# Reading an antibody interface on a Burkholderia protease

The target is the beta-barrel assembly-enhancing protease of Burkholderia cepacia, a bacterial enzyme linked to the quality control of outer-membrane proteins. The sequence used here may be only one of its domains.

Target sequence: MLQEALREQYSWVNTPAARFPETDFVCHPLDLPPPSAEAAEWFDLALSKSRGQEQEMAYVEAATRGHWRAAARLASAALDDEDWEAAQPVIAWLLKHQIPSGYAKLAELLAATSAYDGAPVAESTQSMVTSLRWRAAQLGDPVALAEMSRHFARQGRTELAADLLACAQRQNPDIR

The binder is an antibody Fv, a heavy and a light variable domain.

Starting binder, heavy then light chain: VH: QVQLQESGPGLVKPSQTLSLTCTVSAYLNIIFILYNWIRQHPGKGLEWIGYISIIENTNYNPSLKSRVTISRDTSKNQFSLKLSSVTAADTAVYYCARSHIHDPFGSWGQGTTLTVSS VL: DIQMTQSPSSLSASVGDRVTITCRASQNIYSNFAWYQQKPGKVPKPLIYSASSLLSGVPSRFSGSGSGTDFTLTISSLQPEDVATYFCHQTYYYPFTFGAGTKLELK

The prefixes H: and L: mark binder residues, and residues without a prefix belong to the target. Numbering runs sequentially along each chain, not by an antibody scheme.

The site is built from helices and the loops between them. Leu106, Leu109 and Leu110 offer a greasy surface, Glu85 and Asp117 bring negative charge, and the loop around Pro16 and the stretch from Ala119 to Ser124 lie near the light chain. In the starting model, CDR-H1 lies on the leucines, CDR-H2 meets Gln3, Arg7 and Tyr10, and CDR-H3 reaches Thr113, Ser114 and Asp117.

Nothing here is measured: the structures are computed, and each change in binding is a structure prediction model's judgement of that mutant's interface.

## 1. Substitution at H:53

Could asparagine in place of H:Ser53, in CDR-H2, cost the binder some of its grip on the target?

Result: No, the predicted grip tightens, and this mutant becomes the running best. The contacts do not explain why. H:Ser53 hydrogen-bonds to Tyr10 and packs against it, whereas H:Asn53 has no steady target contact. H:Ile101 also loses its packing on Val13. H:Asn53 is carried forward.

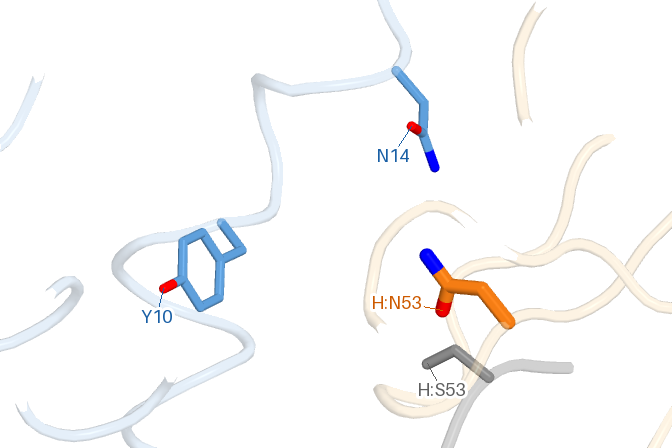
Asparagine (orange) in place of H:Ser53 (gray), with the target's Tyr10 and Asn14 in blue. Throughout, dashed lines are the polar contacts of just the one model drawn; a bond that most other predictions lack is treated as absent in the text.

## 2. Substitutions at H:29 and L:32

How would lysine in place of H:Asn29, in CDR-H1, together with aspartate in place of L:Asn32, in CDR-L1, change the interaction with the target?

Result: It likely wouldn't change it; predicted binding is about the same, and the running best stays. H:Asn29 hydrogen-bonds to Glu85, and H:Lys29 forms a salt bridge there instead, while the backbone bond to Gln88 remains. L:Asp32 keeps the hydrogen bond to Ser124 and adds a salt bridge with Arg19. The charges are well matched, yet the prediction shows no gain.

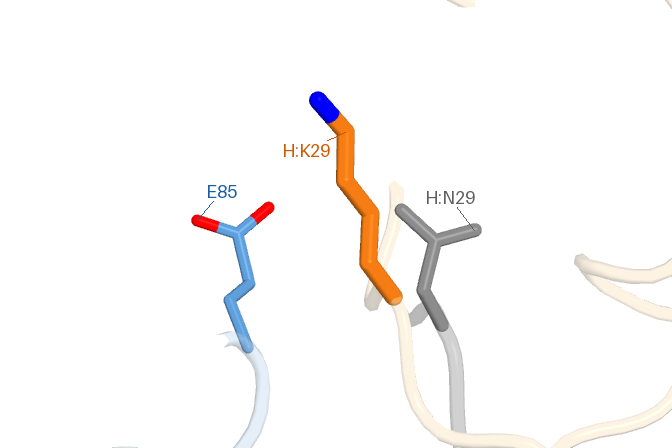
Lysine in place of H:Asn29, with Glu85.

## 3. Substitutions at H:32, H:99 and L:50

Should methionine in place of H:Phe32 (CDR-H1), histidine in place of H:Ser99 (CDR-H3) and lysine in place of L:Ser50 (CDR-L2) go into the affinity-maturation round?

Result: No; the trio seems to undermine binding badly, by prediction, and the running best stays. H:Phe32 packs on Leu106, Leu109 and Leu110, H:Ser99 has no steady target contact, and L:Ser50 only grazes Ala122 and Glu123. The mutant's placement is too uncertain to read new contacts. Losing the aromatic ring from the leucine surface may contribute, but the three changes cannot be separated.

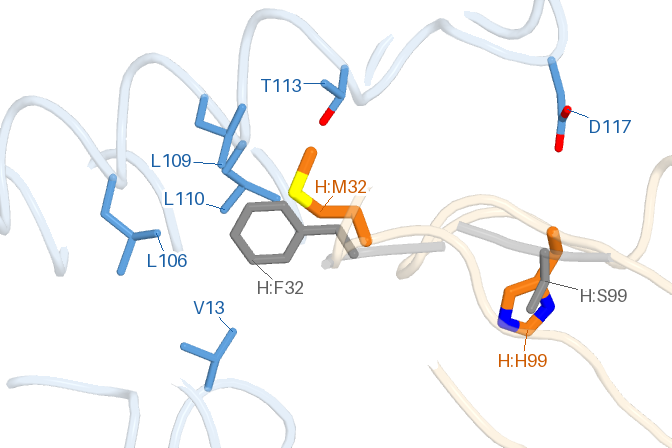
Methionine in place of H:Phe32 and histidine in place of H:Ser99, laid onto the earlier design's pose, near Val13, Leu106, Leu109, Leu110, Thr113 and Asp117.

## 4. Substitutions at H:29 and H:102

True or false: with lysine in place of H:Asn29 and glutamine in place of H:His102, in CDR-H3, the binder no longer binds the target as well as the running best.

Result: True, it is predicted to bind less well, and the running best stays. H:Lys29 again exchanges a hydrogen bond to Glu85 for a salt bridge. H:His102 packs on Ser124 and Met128, while H:Gln102 keeps only Ser124. That lost contact is small, and the pair does not show which substitution is responsible.

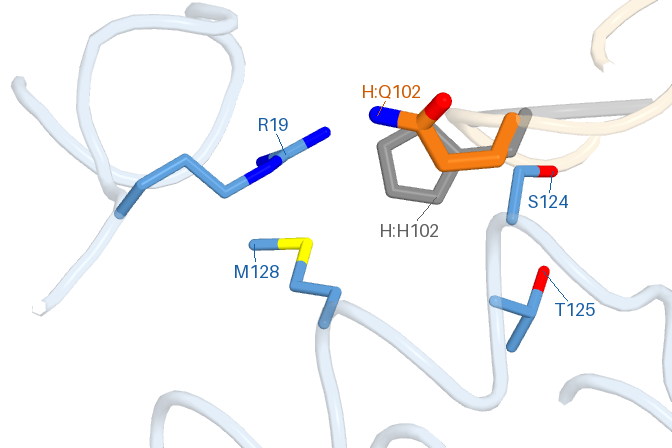
Glutamine in place of H:His102, with Arg19, Ser124, Thr125 and Met128.

## 5. Substitutions at H:28 and H:34

Please excuse the basic question, but what do tyrosines in place of H:Leu28 and H:Leu34, both in CDR-H1, do to affinity for the target?

Result: They reduce it greatly, according to the model, and the running best stays. The listed contacts offer no explanation: position 28 packs on Tyr116 before and after, and position 34 has no steady target contact either way. Tyrosine is bulkier than leucine, so a disturbance within the binder is possible, but that is only an inference.

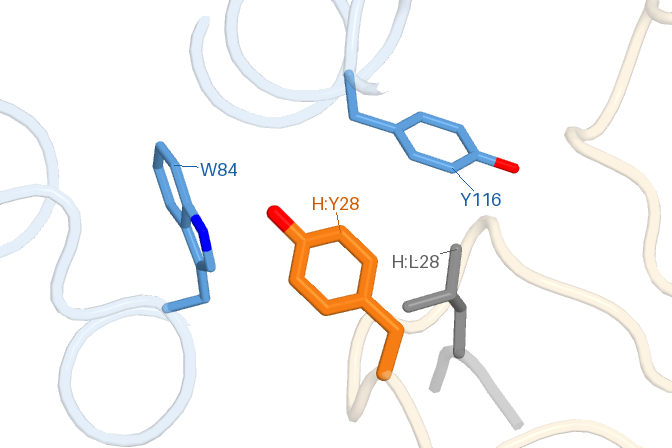
Tyrosine in place of H:Leu28, with Trp84 and Tyr116.

## 6. Substitutions at H:34 and H:98

Could serine in place of H:Leu34 and threonine in place of H:Arg98, in CDR-H3, cost the binder some of its grip on the target?

Result: Yes, the predicted grip loosens greatly, and the running best stays. H:Arg98 forms a salt bridge with Asp117, which uncharged threonine cannot do, and this probably hurts. H:Leu34 has no steady target contact, but its change may matter too. The mutant's pose is not reliable enough to divide the blame.

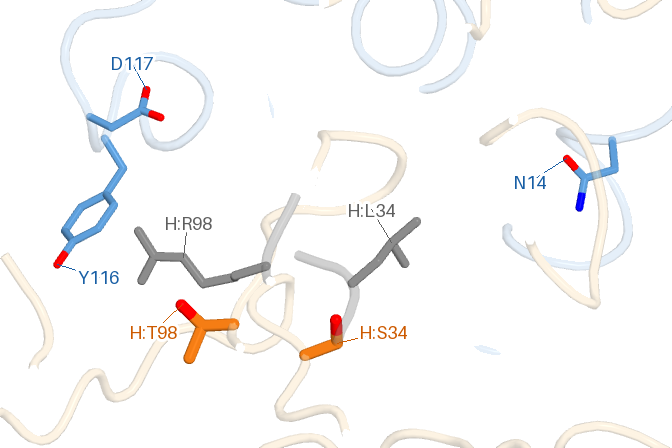
Threonine in place of H:Arg98 and serine in place of H:Leu34, with Asn14, Tyr116 and Asp117.

## 7. Substitutions at L:32, L:49 and L:93

How would glutamine in place of L:Asn32 (CDR-L1), phenylalanine in place of L:Tyr49 (framework) and arginine in place of L:Tyr93 (CDR-L3) change the interaction with the target?

Result: Together they are expected to weaken it, and the running best stays. L:Gln32 keeps the hydrogen bond to Ser124 and adds packing there. L:Phe49 keeps Ala119 and Pro120 and gains Ala122. L:Tyr93 packs on Pro16, but L:Arg93 makes no steady contact. Replacing an aromatic ring with a charged chain beside proline is a plausible cause, though not an isolated one.

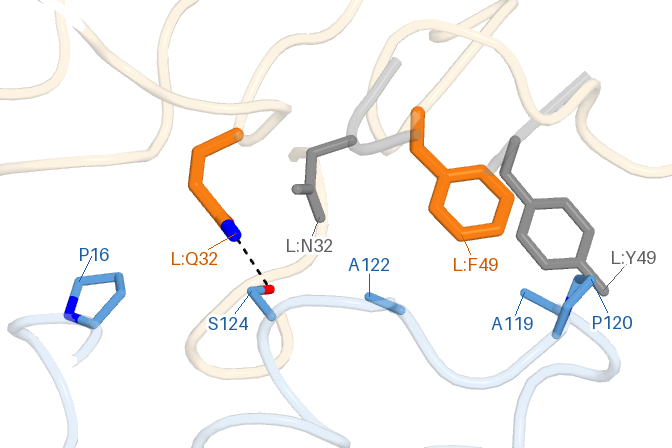
Phenylalanine in place of L:Tyr49 and glutamine in place of L:Asn32, with Pro16, Ala119, Pro120, Ala122 and Ser124.

## 8. Substitutions at H:54, L:32 and L:93

Should threonine in place of H:Ile54 (CDR-H2), tyrosine in place of L:Asn32 and tryptophan in place of L:Tyr93 go into the affinity-maturation round?

Result: No; the combination seems to undermine predicted binding, and the running best stays. H:Ile54 lightly touches Gln3 and Gln88, and H:Thr54 reaches neither steadily. L:Tyr32 packs on Pro16 and Ser124 and hydrogen-bonds to the backbone of Ser124. L:Trp93 leaves Pro16 for Asn14 and Thr15. Elsewhere, L:Tyr49 gains Ala122 while H:His102 loses its packing on Ser124. With gains and losses mixed, no single cause stands out.

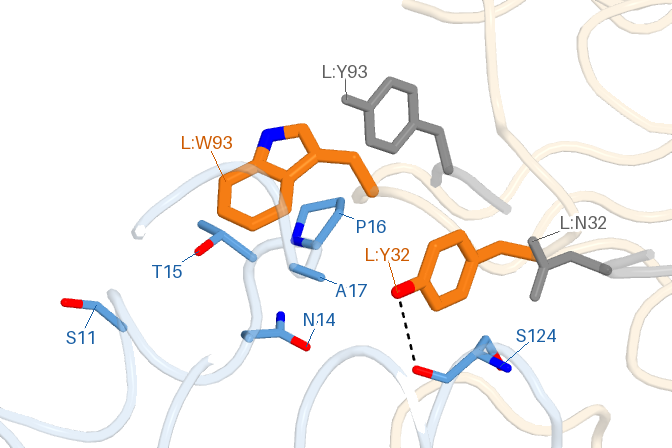
Tyrosine in place of L:Asn32 and tryptophan in place of L:Tyr93, with Ser11, Asn14, Thr15, Pro16, Ala17 and Ser124.

## 9. Substitutions at H:57 and L:31

True or false: with glutamine in place of H:Asn57, in CDR-H2, and histidine in place of L:Ser31, in CDR-L1, the binder no longer binds the target as well as the running best.

Result: False; it is predicted to bind about as well, and the running best stays. H:Asn57 merely brushes Arg7, whereas the longer H:Gln57 packs on Ser11 and hydrogen-bonds to its backbone. L:His31 keeps the side-chain hydrogen bond to Glu123 and adds one from its own backbone. Extra polar contacts do not bring a predicted gain here.

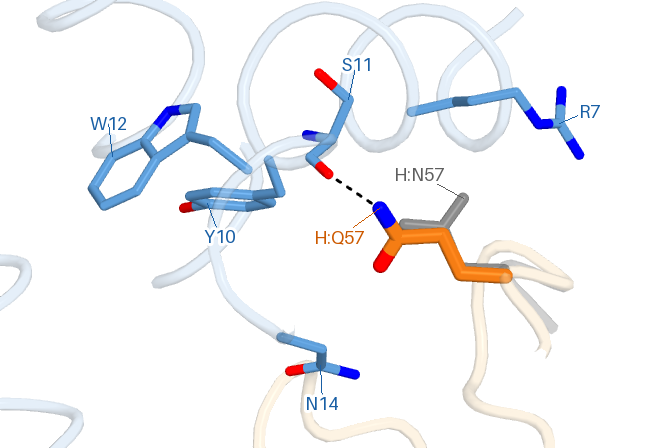
Glutamine in place of H:Asn57, with Arg7, Tyr10, Ser11, Trp12 and Asn14.

## 10. Substitutions at H:32 and H:55

Please excuse the basic question, but what do methionine in place of H:Phe32 and glutamine in place of H:Ile55, in CDR-H2, do to affinity for the target?

Result: They reduce it greatly in the model, and the running best stays. H:Phe32 covers the three leucines. H:Ile55 packs on Leu6, Arg7 and Tyr10, and its backbone hydrogen-bonds to Arg7. Polar glutamine is probably a poorer match for that partly greasy pocket, but the mutant's pose is uncertain and the two effects are entangled.

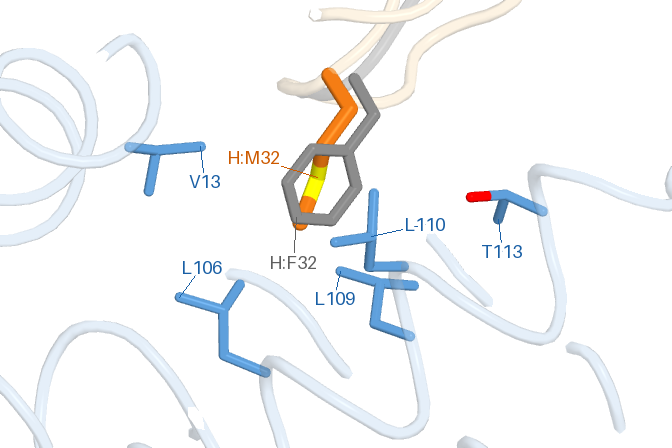
Methionine in place of H:Phe32, with Val13, Leu106, Leu109, Leu110 and Thr113.

## 11. Substitution at H:54

Could tyrosine in place of H:Ile54 cost the binder some of its grip on the target?

Result: No, the predicted grip stays about as before, and so does the running best. H:Ile54 lightly touches Gln3 and Gln88, while H:Tyr54 lightly touches Gln88 alone. Nearby, H:Ile31 gains packing on Leu109. One weak contact largely replaces another, which fits the flat outcome.

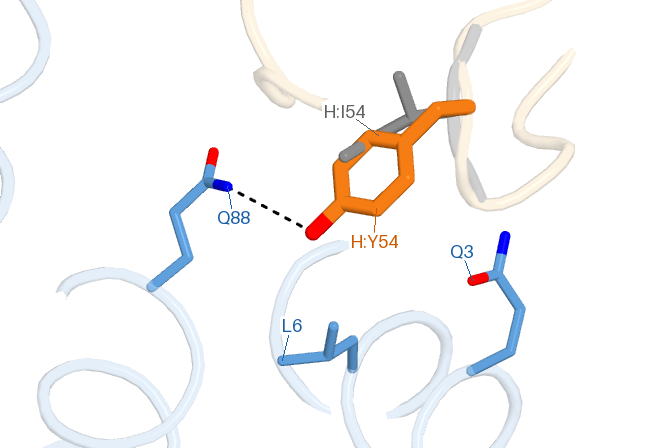
Tyrosine in place of H:Ile54, with Gln3, Leu6 and Gln88.

## 12. Substitutions at H:54 and H:103

How would tyrosine in place of H:Ile54, together with glutamate in place of H:Asp103, in CDR-H3, change the interaction with the target?

Result: It would strengthen it, by prediction, and this mutant becomes the running best. H:Asp103 only skims Ser114 and Ala122. H:Glu103 hydrogen-bonds to Ser114 and Thr125 and packs on Ala122. H:Tyr54 now packs on Gln88, H:His102 gains a backbone bond to Ser124, and L:Tyr49 gains Ala122. Because H:Tyr54 alone leaves binding level, the added glutamate seems to make the difference, perhaps through its longer reach. Both substitutions join H:Asn53.

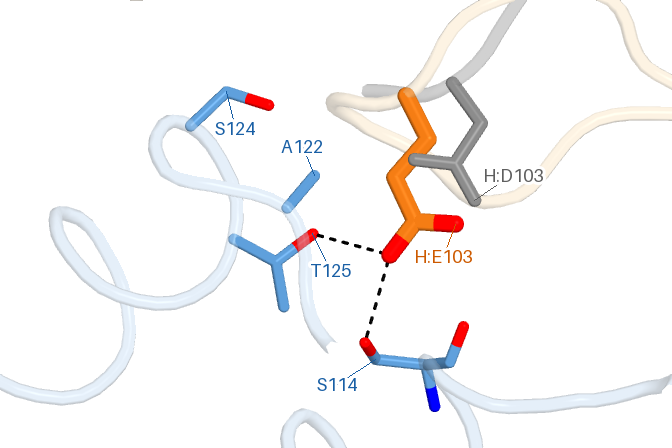
Glutamate in place of H:Asp103, with Ser114, Ala122, Ser124 and Thr125.

## 13. Substitutions at H:32 and H:51

Should tryptophan in place of H:Phe32 and asparagine in place of H:Tyr51, in CDR-H2, go into the affinity-maturation round?

Result: No; they seem to undermine predicted binding severely, and the running best stays. H:Trp32 keeps all three leucines and adds Tyr10, while H:Asn51 loses a light touch on Asn14. H:Tyr54 gains packing on Glu85. In CDR-H3, however, H:His100 loses hydrogen bonds to Thr113 and to the backbone of Ser114, and H:102 loses its backbone bond to Ser124. Tryptophan's extra bulk may shift the fit, but the pair leaves this open.

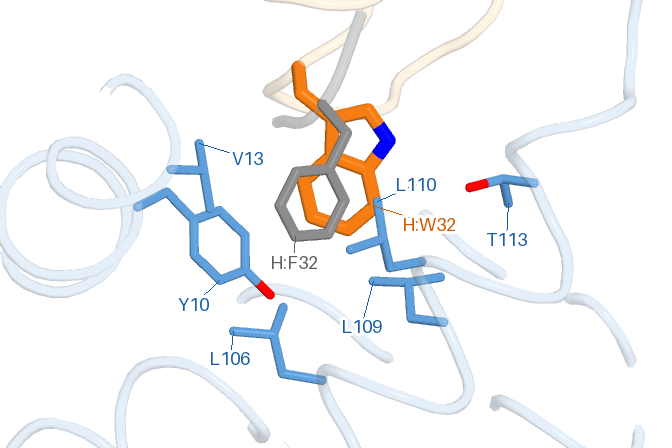
Tryptophan in place of H:Phe32, with Tyr10, Val13, Leu106, Leu109, Leu110 and Thr113.

## 14. Substitutions at H:100 and H:102

True or false: with phenylalanine in place of H:His100 and lysine in place of H:His102, the binder no longer binds the target as well as the running best.

Result: True, it is predicted to bind less well, and the running best stays. H:His100 hydrogen-bonds to Thr113 and to the backbones of Leu110 and Ser114. H:Phe100 keeps the packing but, lacking a polar side chain, none of those bonds, a likely part of the loss. H:Lys102 trades packing on Ser124 for contacts with Val13. L:Tyr49 also loses a hydrogen bond to the backbone of Pro120.

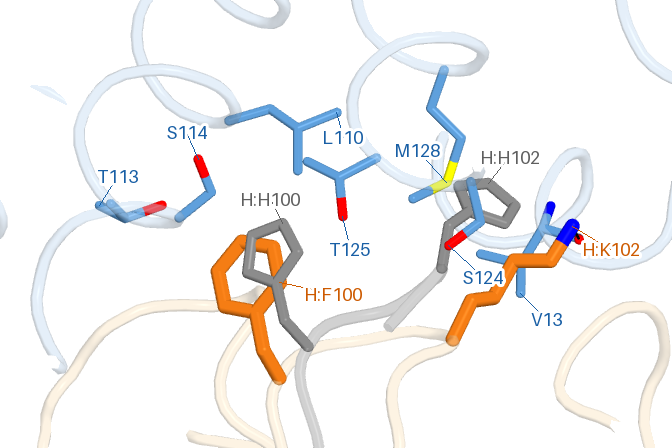
Phenylalanine in place of H:His100 and lysine in place of H:His102, with Val13, Leu110, Thr113, Ser114, Ser124, Thr125 and Met128.

## 15. Substitutions at H:53, H:59 and L:31

Please excuse the basic question, but what do glycine in place of H:Asn53, leucine in place of H:Asn59 (CDR-H2) and glutamate in place of L:Ser31 do to affinity for the target?

Result: They reduce it greatly, the model suggests, and the running best stays. The replaced residues make at most light contacts: H:Asn59 with Asn14 and L:Ser31 with Glu123. L:Glu31 loses its touch, possibly because it shares a negative charge with Glu123. H:Asn29 also loses Glu85, and H:His100 its hydrogen bond to Thr113, while H:Tyr54 gains Leu6 and Tyr10. No one substitution can be singled out.

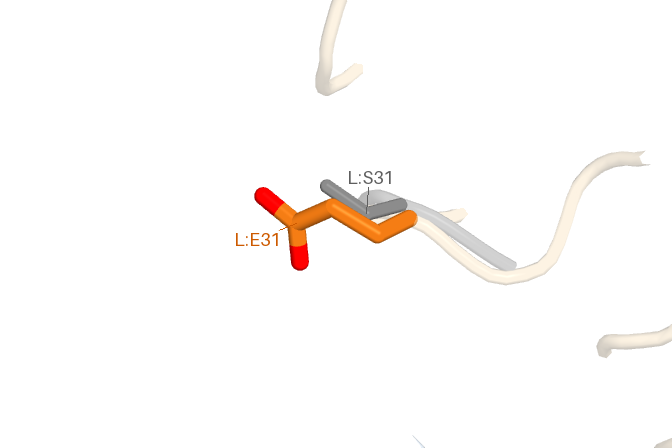
Glutamate in place of L:Ser31, with the old binder laid onto the new pose and no target residue close enough to be drawn.

## 16. Substitutions at H:30, H:102 and H:106

Could valine in place of H:Ile30 (CDR-H1), glutamine in place of H:His102 and tyrosine in place of H:Gly106 (CDR-H3) cost the binder some of its grip on the target?

Result: No, the predicted grip tightens, and this mutant becomes the running best. H:Val30 keeps Trp84 and Thr113. H:Gln102 keeps packing on Ser124 but drops Met128 and a backbone bond. H:Tyr106 packs on Ala119, where glycine has no side chain to offer, which may help. H:Glu103 also gains a hydrogen bond to the backbone of Ala122, though H:His100 loses one to that of Ser114. The three are carried forward together, their shares unknown.

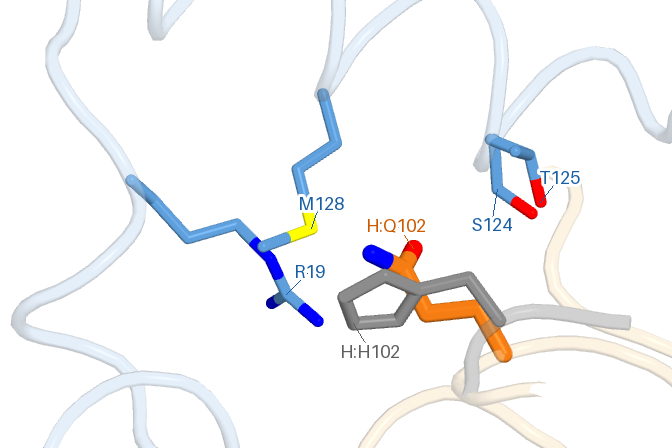
Glutamine in place of H:His102, with Arg19, Ser124, Thr125 and Met128.

## 17. Substitution at H:29

How would aspartate in place of H:Asn29 change the interaction with the target?

Result: It would weaken it greatly, by prediction, and the running best stays. H:Asn29 hydrogen-bonds to Glu85, packs on it, and holds Gln88 through its backbone. H:Asp29 keeps none of this, probably because its negative charge repels Glu85. H:Ile31, H:Ile55 and H:Asn57 lose contacts with Leu109, Tyr10 and Arg7 as well. Here the substitution stands alone, so the loss is its own.

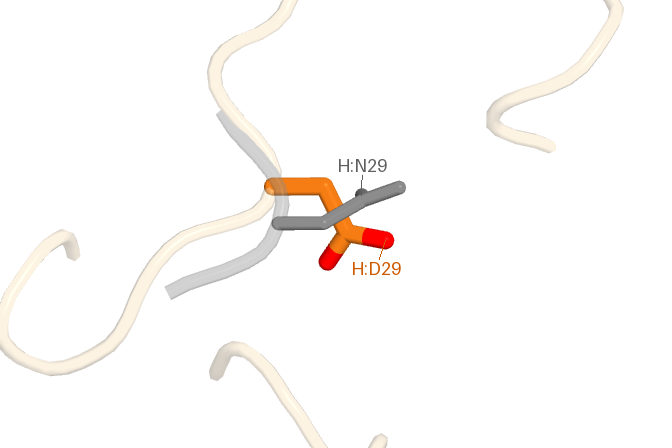
Aspartate in place of H:Asn29, with the old binder laid onto the new pose and no target residue close enough to be drawn.

## The best design

The overall best is the mutant from trial 16, predicted to bind far better than the start. It carries H:Val30, H:Asn53, H:Tyr54, H:Gln102, H:Glu103 and H:Tyr106.

Final binder, heavy then light chain: VH: QVQLQESGPGLVKPSQTLSLTCTVSAYLNVIFILYNWIRQHPGKGLEWIGYINYIENTNYNPSLKSRVTISRDTSKNQFSLKLSSVTAADTAVYYCARSHIQEPFYSWGQGTTLTVSS VL: DIQMTQSPSSLSASVGDRVTITCRASQNIYSNFAWYQQKPGKVPKPLIYSASSLLSGVPSRFSGSGSGTDFTLTISSLQPEDVATYFCHQTYYYPFTFGAGTKLELK

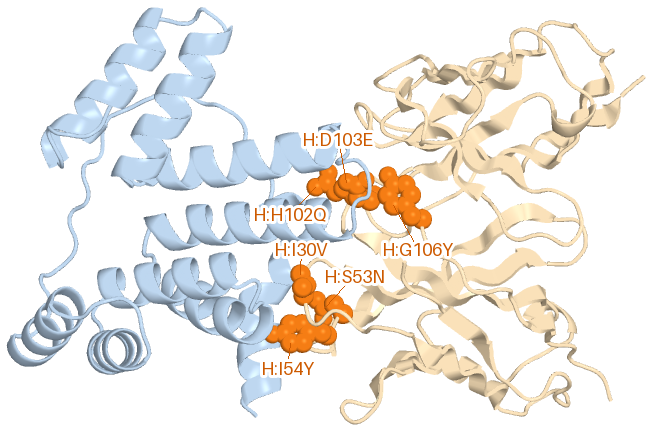
The whole final complex, target pale blue and binder pale orange, with the side chains that differ from the start as orange spheres.

## What this target wants from a binder

The predictions favor a greasy CDR-H1 and CDR-H2 core. Keep phenylalanine at H:32 over the leucines: methionine and tryptophan both appear only in mutants that fall far behind, though always with other changes. Keep isoleucine at H:55, with the same caution about glutamine.

Beside Glu85, H:29 should be neutral or positive. Asparagine serves well, lysine is tolerated in one pairing, and aspartate is the clearest thing to avoid. Arginine at H:98 suits Asp117, and glutamate at H:103 suits the polar edge formed by Ser114 and Thr125. Histidine at H:100 looks worth keeping for its hydrogen bonds, and a tyrosine at H:106 may add useful cover on Ala119.

On the light chain, an aromatic residue at L:93 that stays on Pro16 looks preferable to arginine or tryptophan, and negative charge at L:31 near Glu123 is best avoided; both lessons come from combined substitutions. Leave H:34 as leucine, since both mutants that change it do much worse, even though it has no steady target contact.

Finally, contact lists have limits. Asparagine at H:53 helps in the model while losing its contacts, and several mutants gain contacts without gaining predicted binding.